# A nanobody against a Bacteroides rubredoxin-like domain

The surface this nanobody covers on its target, a rubredoxin-like domain-containing protein from Bacteroides, spans strands, loops and part of a helix, and mixes aromatic rings with acidic side chains. All structures here are computed, so read every effect on binding as a prediction rather than a measurement.

Target: MKKEEHYCRICGLYIEDEPWGNDGQSPTYEICPCCGVEFGNEDFDLLSIEEYRKEWLENGANWFDKKRKPILWDVNKQLMNVSKEKV

Starting nanobody: QVQLVESGGGLVQAGGSLRLSCAASGFTFSSYLMHWYRQAPGKEREWVAAINRAGDLAHYADSVKGRFTISRDNAKNTVYLQMNSLKPEDTAVYYCNVRILRRGFIRYYYWGQGTQVTVSS

Backbone model:
């Protein structure tokens, strides 16, 4: 059913245009500027989400688009947004 | 090296059909979601359709829903776009696209050279 899902499923970044649409089933196929995931691809199911997030964190949680990284960014605080959106 | 080669474009009358193909090489095709885009003269490139790795889930732009079908054959490293009920506004160069994730979480966009579709009224 309809859900306002404004957070990247991998990294918890707020995305104004819902990554999976207002129905949760219509991915935008945009690239998360933080973790680099393709919405609709690596974030499709729980196993892929967990694998992508693990590898992204192990590689240093680097921003895909570095010029959009906030100066005082805290990955652990951002990741708290992931637990707010149950599948 | 990654290579995408589109084919199957041409001139067709409104209401007609065309089937586009995109032959892919230089990467593990079955591991990646594939896209079609198009670009009409004087306009920005716009997304048309995407298909998941297995080929069993597809999504479409509203302007083409019900008329276009994306599919893939992972044994032939080829993605297809079946275009039915074509309209003059479908006139564009059509491109296939893949977004390949490389080591270090760097995602690279690759495009083909495109194939021209012209729909006359």
């Amino acid at each position: 059913m309809k859900k306002e899902e404004h957070y990247c499923r991998i990294c918890g970044l707020y995305i104004e245009d819902e990554p999976w649409g207002n129905d949760g089933q219509s991915p935008t196929y945009e690239i998360c500027p933080c973790c680099g995931v393709e919405f609709g691809n690596e974030d499709f199911d729980l196993l892929s989400i967990e694998e992508y997030r693990k590898e992204w964190l192990e590689n240093g949680a680097n921003w895909f688009d570095k010029k959009r990284k906030p100066i005082l960014w805290d990955v652990n605080k951002q990741l708290m947004n992931v637990s707010k959106e149950k599948v | 090296q990654v290579q995408l080669v589109e084919s199957g474009g041409g001139l067709v009358q409104a209401g007609g059909s065309l089937r586009l193909s995109c032959a892919a090489s230089g990467f593990t095709f079955s591991s990646y979601l594939m896209h079609w885009y198009r670009q009409a003269p004087g306009k920005e490139r716009e997304w048309v359709a995407a298909i998941n790795r297995a080929g069993d889930l597809a999504h479409y732009a509203d302007s083409v829903k019900g008329r276009f079908t994306i599919s893939r054959d992972n044994a032939k490293n080829t993605v297809y776009l079946q275009m039915n009920s074509l309209k003059p506004e479908d006139t564009a160069v059509y491109y296939c696209n893949v977004r390949i994730l490389r080591r270090g979480f760097i995602r690279y966009y690759y495009w083909g050279q495109g194939t021209q579709v012209t729909v006359s009224s």

Numbering is sequential along each chain, not by an antibody scheme. Each design is compared with the reference, the best design so far.

## CDR3 and the acidic patch

The first edit is p.Arg107Pro. The binder's Arg107 forms salt bridges with target Glu38 and Glu42, hydrogen-bonds to the Gly36 backbone, and lies against Ile31, Glu38 and Phe64. The edit is predicted to weaken affinity. No reliable pose emerges, plausibly because proline offers neither charge nor hydrogen-bond donors.

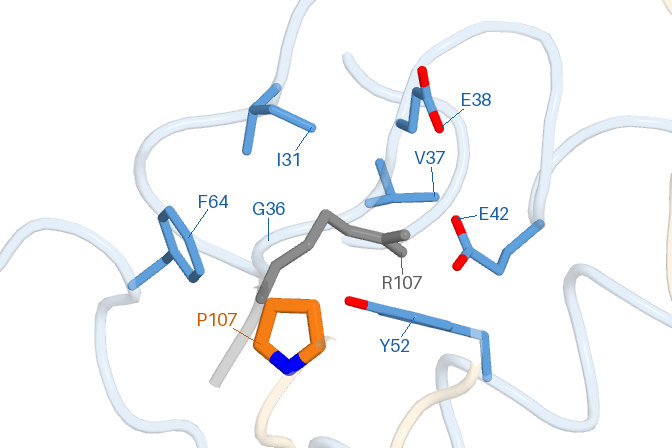
The p.Arg107Pro edit near target Gly36, Glu38 and Glu42, with the old side chain gray, the new one orange and target residues blue. Dashes in these pictures mark polar contacts in a single prediction; the description keeps to bonds found in a majority of the models.

The edit p.Arg107Gln replaces the same arginine with a neutral amide. In this binder, it is expected to impair binding. Placement is again uncertain, suggesting that hydrogen-bonding ability alone is insufficient beside two carboxylates.

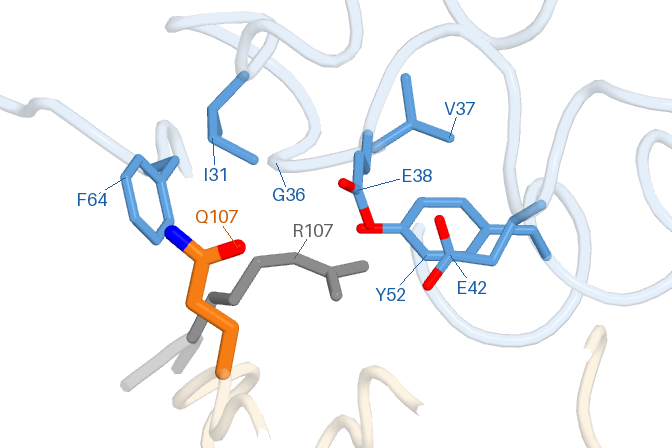
The p.Arg107Gln edit with target Ile31, Gly36, Glu38 and Glu42.

## The center of the interface and its CDR3 flank

In CDR1, p.Leu33Val shortens a side chain that rests on target Tyr29 and Asn41. Predicted binding is better than that of the reference. Val33 meets target Phe44, binder His35 gains a hydrogen bond to Tyr29, and binder Lys65 pairs with target Asp23, although binder Asp62 also approaches that like charge. The compact side chain may let the nanobody settle differently. This design becomes the reference.

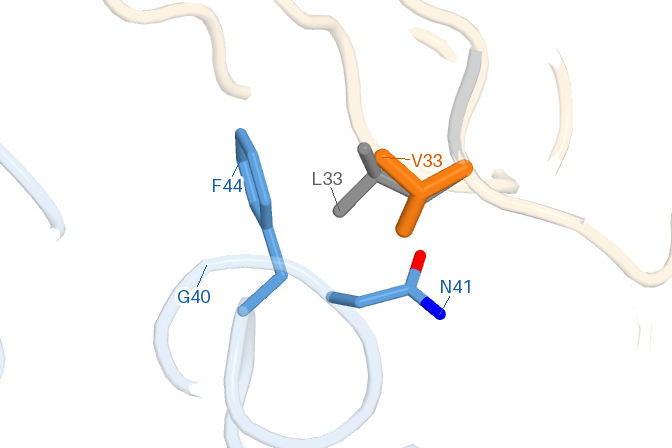
The p.Leu33Val edit with target Gly40, Asn41 and Phe44, the old binder laid onto the new pose.

Next, p.Arg107Tyr replaces the arginine that still engages target Gly36, Glu38 and Glu42. With this edit, recognition is expected to deteriorate sharply. The complex has no dependable pose, and a neutral ring presumably cannot stand in for the salt bridges.

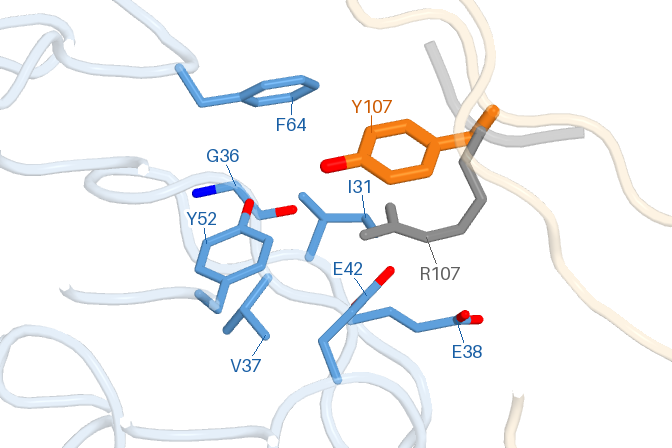
The p.Arg107Tyr variant laid onto the earlier design's pose, with target Gly36, Glu38 and Glu42.

With p.Val33Tyr, an aromatic ring replaces the valine touching target Phe44. The predicted outcome is a large loss of affinity. No convincing arrangement is found; tyrosine is probably too bulky for a site where valine outperforms leucine.

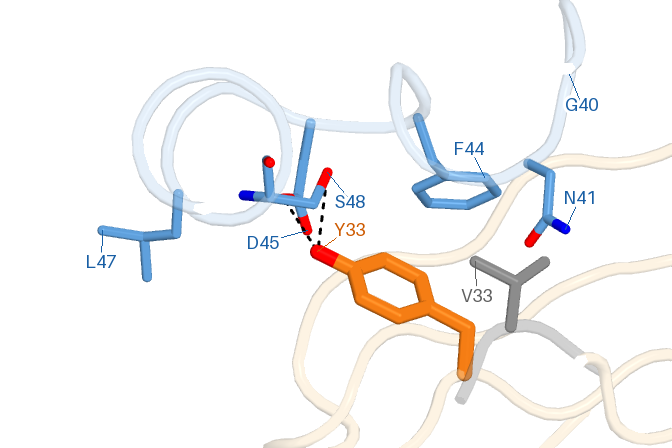
The p.Val33Tyr edit with target Asn41, Phe44 and Asp45.

In CDR3, p.Arg99His removes an arginine that contacts target Tyr29, Glu38 and Asn41 and forms a salt bridge with Glu38. The predicted effect is stronger binding. His99 sits against Glu38 and hydrogen-bonds to it, while binder Val33 picks up target Asn41 and binder Arg107 regains target Ile31. A shorter polar residue may fit better where Arg107 already supplies a charge. The edit joins Val33 in the reference.

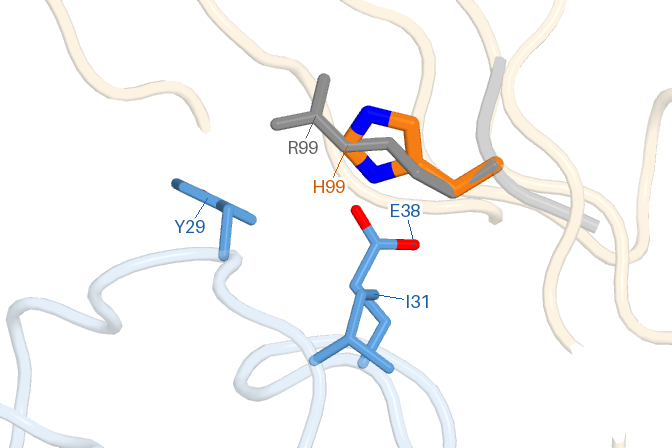
The p.Arg99His edit with target Tyr29, Ile31 and Glu38, the old binder laid onto the new pose.

## The rim of the interface

The edit p.Phe105Tyr adds a hydroxyl to a CDR3 ring that only grazes target Cys35, Gly36, Tyr52 and Phe64. Modeled affinity stays about as it is. Tyr105 leans on Tyr52 and Phe64, so either ring seems to suit this aromatic edge. The reference keeps phenylalanine.

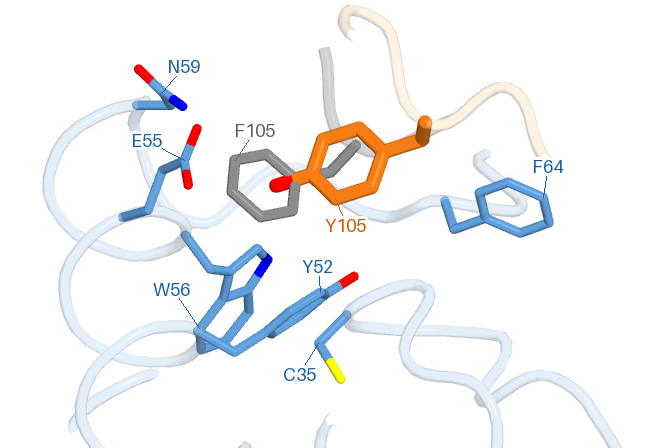
The p.Phe105Tyr edit with target Cys35, Tyr52 and Phe64.

In CDR1, p.Tyr32His changes a residue with no persistent target contact. Once introduced, it is predicted to impair binding. His32 merely brushes target Asn41, and the contacts do not explain the loss.

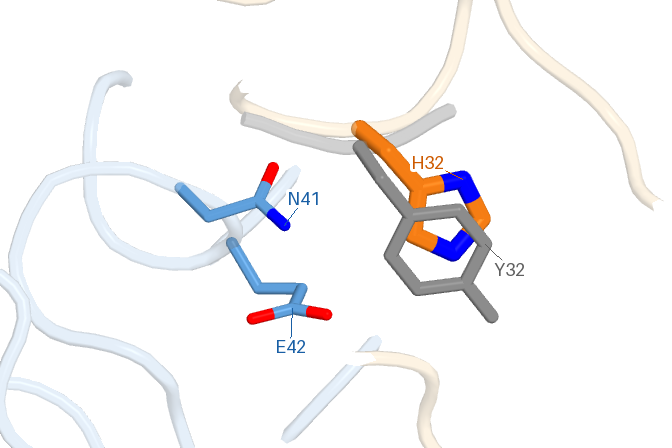
The p.Tyr32His edit with target Asn41 and Glu42.

Binder Ile106 likewise has no lasting partner, and p.Ile106Thr makes it smaller and more polar. Computed binding is on par with that of the reference. Thr106 only skims target Phe64, so this position probably contributes little. The edit is not kept.

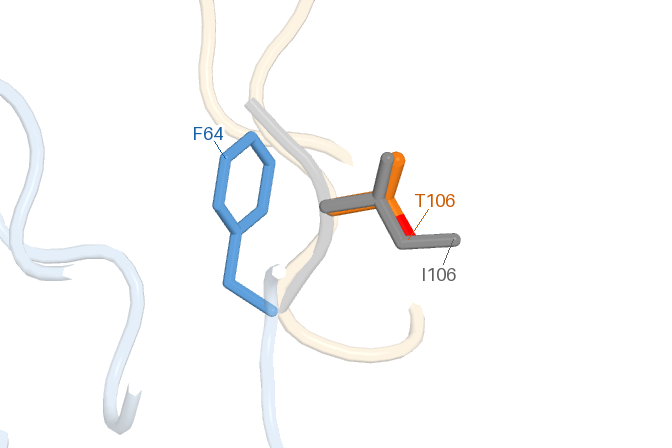
The p.Ile106Thr edit with target Phe64.

## Around target Tyr29 and Glu38

In CDR2, p.Ala50Ser adds a hydroxyl to a residue in faint contact with target Tyr29. Recognition is expected to continue essentially unaltered. Ser50 rests against Tyr29 while binder Trp47 loses its contact with that ring, perhaps an even trade. Alanine stays.

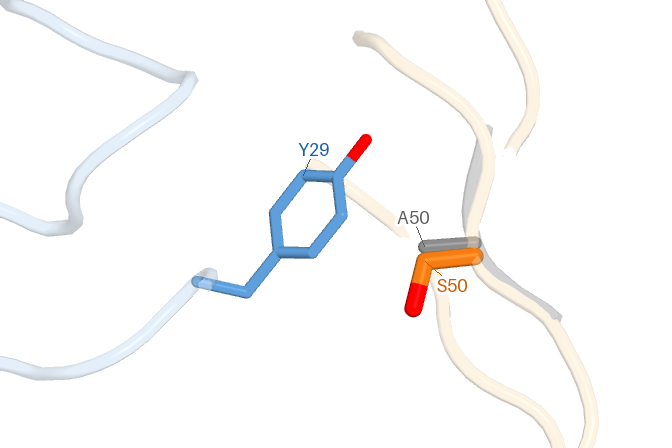
The p.Ala50Ser edit with target Tyr29.

The edit p.Arg107Asn replaces an arginine that now lies against target Ile31 and Glu38, bonds to the Gly36 backbone and pairs with Glu42. The prediction is a steep loss of affinity. No pose can be trusted, and asparagine plausibly lacks both the reach and the charge.

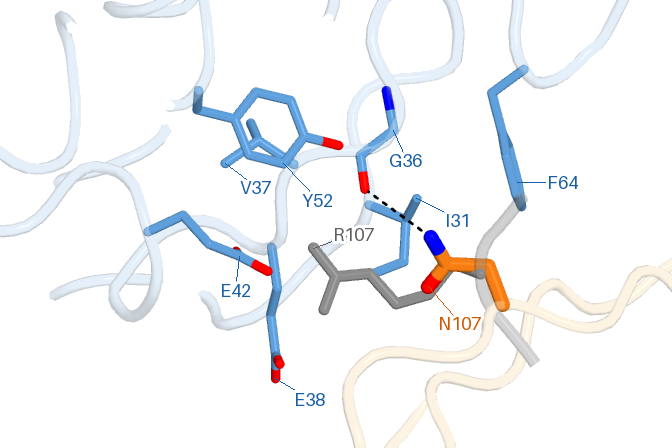
The p.Arg107Asn edit with target Ile31, Gly36, Glu38 and Glu42.

With p.Val33Ser, the valine touching target Asn41 becomes small and polar. Binding is expected to get much weaker. The nanobody has no well-defined placement, which suggests that this site needs some nonpolar bulk and that shrinking it is not enough.

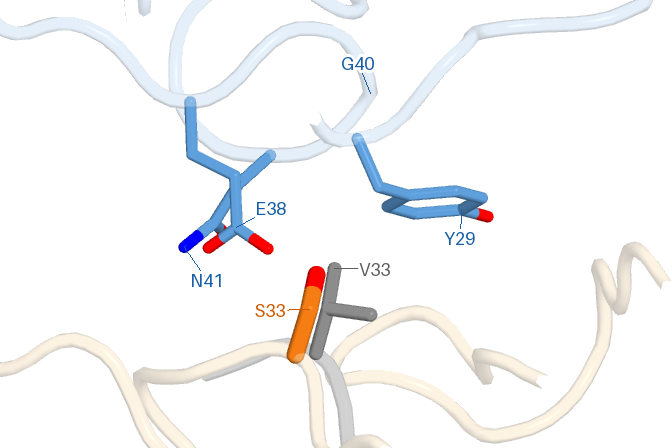
The p.Val33Ser edit with target Tyr29, Gly40 and Asn41.

The edit p.Ala50Ile enlarges the alanine that lightly touches target Tyr29. It is predicted to weaken affinity greatly. Ile50 contacts target Gly40 and Phe44 instead. Since alanine and serine both fit, the larger side chain may push the partners out of register.

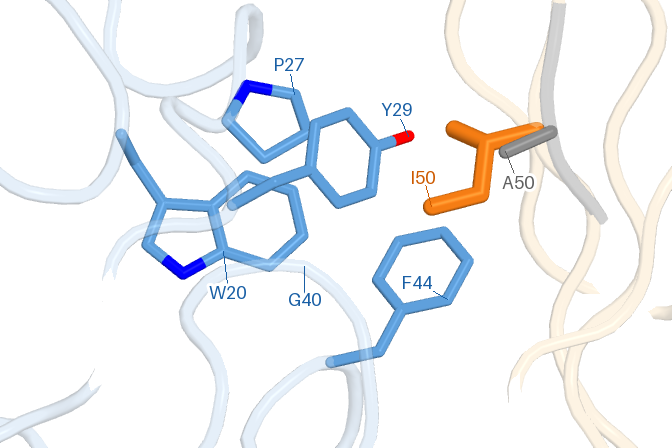
The p.Ala50Ile edit with target Tyr29, Gly40 and Phe44, the old binder laid onto the new pose.

In CDR3, p.Leu101Val shortens a leucine that grazes target Glu42 and Tyr52. This severely impairs modeled binding. Val101 keeps only the faint Glu42 contact. Losing so light a touch on Tyr52 hardly explains the drop, though branching near the backbone might alter the loop.

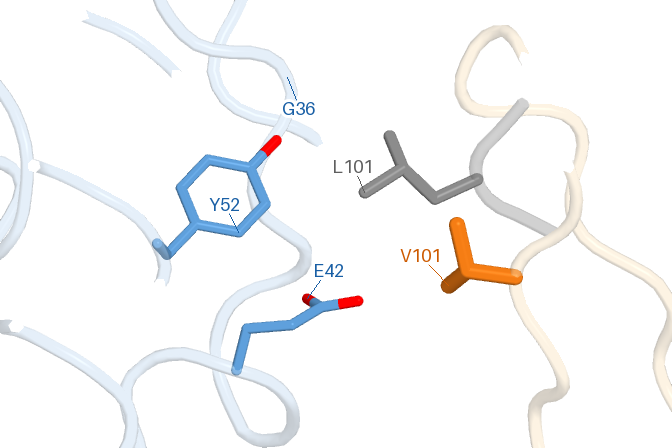
The p.Leu101Val edit with target Gly36, Glu42 and Tyr52.

The edit p.Arg107Lys keeps the positive charge of the residue contacting target Ile31, Gly36, Glu38 and Glu42. Predicted binding is far worse than that of the reference, and no credible pose remains. Charge alone therefore seems insufficient: arginine's flat guanidinium group can donate hydrogen bonds to several partners across a wider span than lysine's amine.

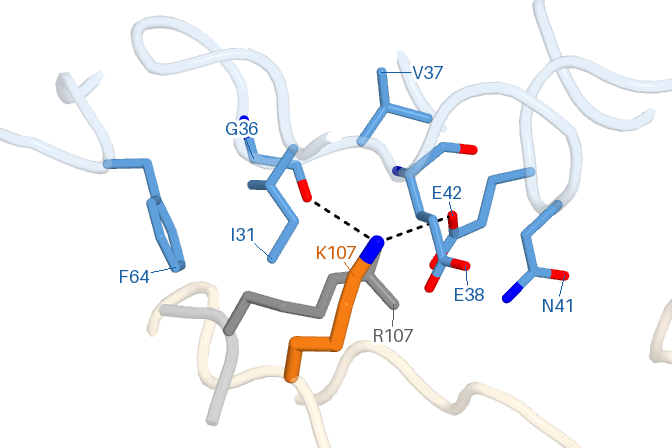
The p.Arg107Lys edit with target Ile31, Gly36, Glu38 and Glu42.

In CDR1, p.His35Ile replaces a histidine that now simply rests on target Tyr29. With this edit, recognition is expected to improve. Ile35 keeps the same partner, and a nonpolar side chain may suit the ring better than a histidine that no longer hydrogen-bonds to it. This design becomes the reference.

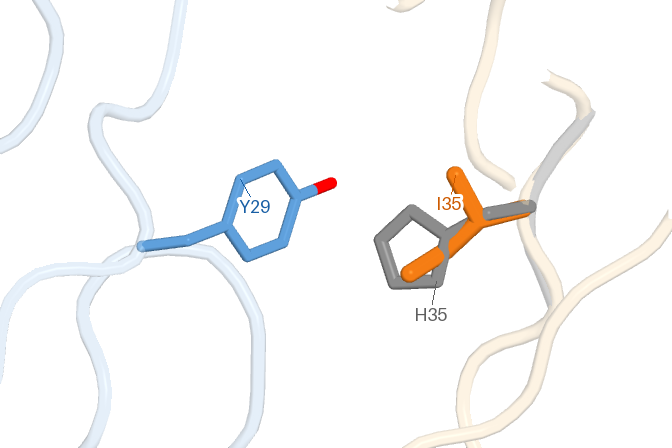
The p.His35Ile edit with target Tyr29, the old binder laid onto the new pose.

## The interface as a whole

The best design combines p.Leu33Val, p.Arg99His and p.His35Ile. It has a confidently modeled interface and is predicted to bind far better than the starting nanobody.

Final nanobody: QVQLVESGGGLVQAGGSLRLSCAASGFTFSSYVMIWYRQAPGKEREWVAAINRAGDLAHYADSVKGRFTISRDNAKNTVYLQMNSLKPEDTAVYYCNVHILRRGFIRYYYWGQGTQVTVSS

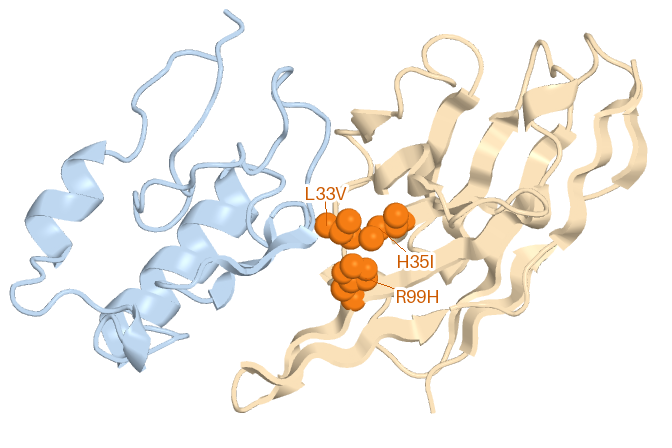
The whole final complex, with the target pale blue, the binder pale orange and side chains that differ from the start as orange spheres.

At the target's acidic patch, the predictions favor arginine at binder position 107, spanning Glu38, Glu42 and the Gly36 backbone; proline, glutamine, tyrosine, asparagine and even lysine all fare worse. Beside it, they prefer histidine to a second arginine at 99, for a hydrogen bond to Glu38.

Around target Tyr29 and Phe44, they favor carefully sized side chains on the binder: valine at 33, isoleucine at 35, and alanine or serine at 50. These sit alongside binder Trp47, on Tyr29, and Leu57, on Phe44, neither of which is varied here.

At the rim, binder position 105 accepts phenylalanine or tyrosine, and 106 isoleucine or threonine. The predictions argue against tyrosine or serine at 33 and isoleucine at 50, and against swapping Tyr32 for histidine or Leu101 for valine, however little those two residues appear to touch.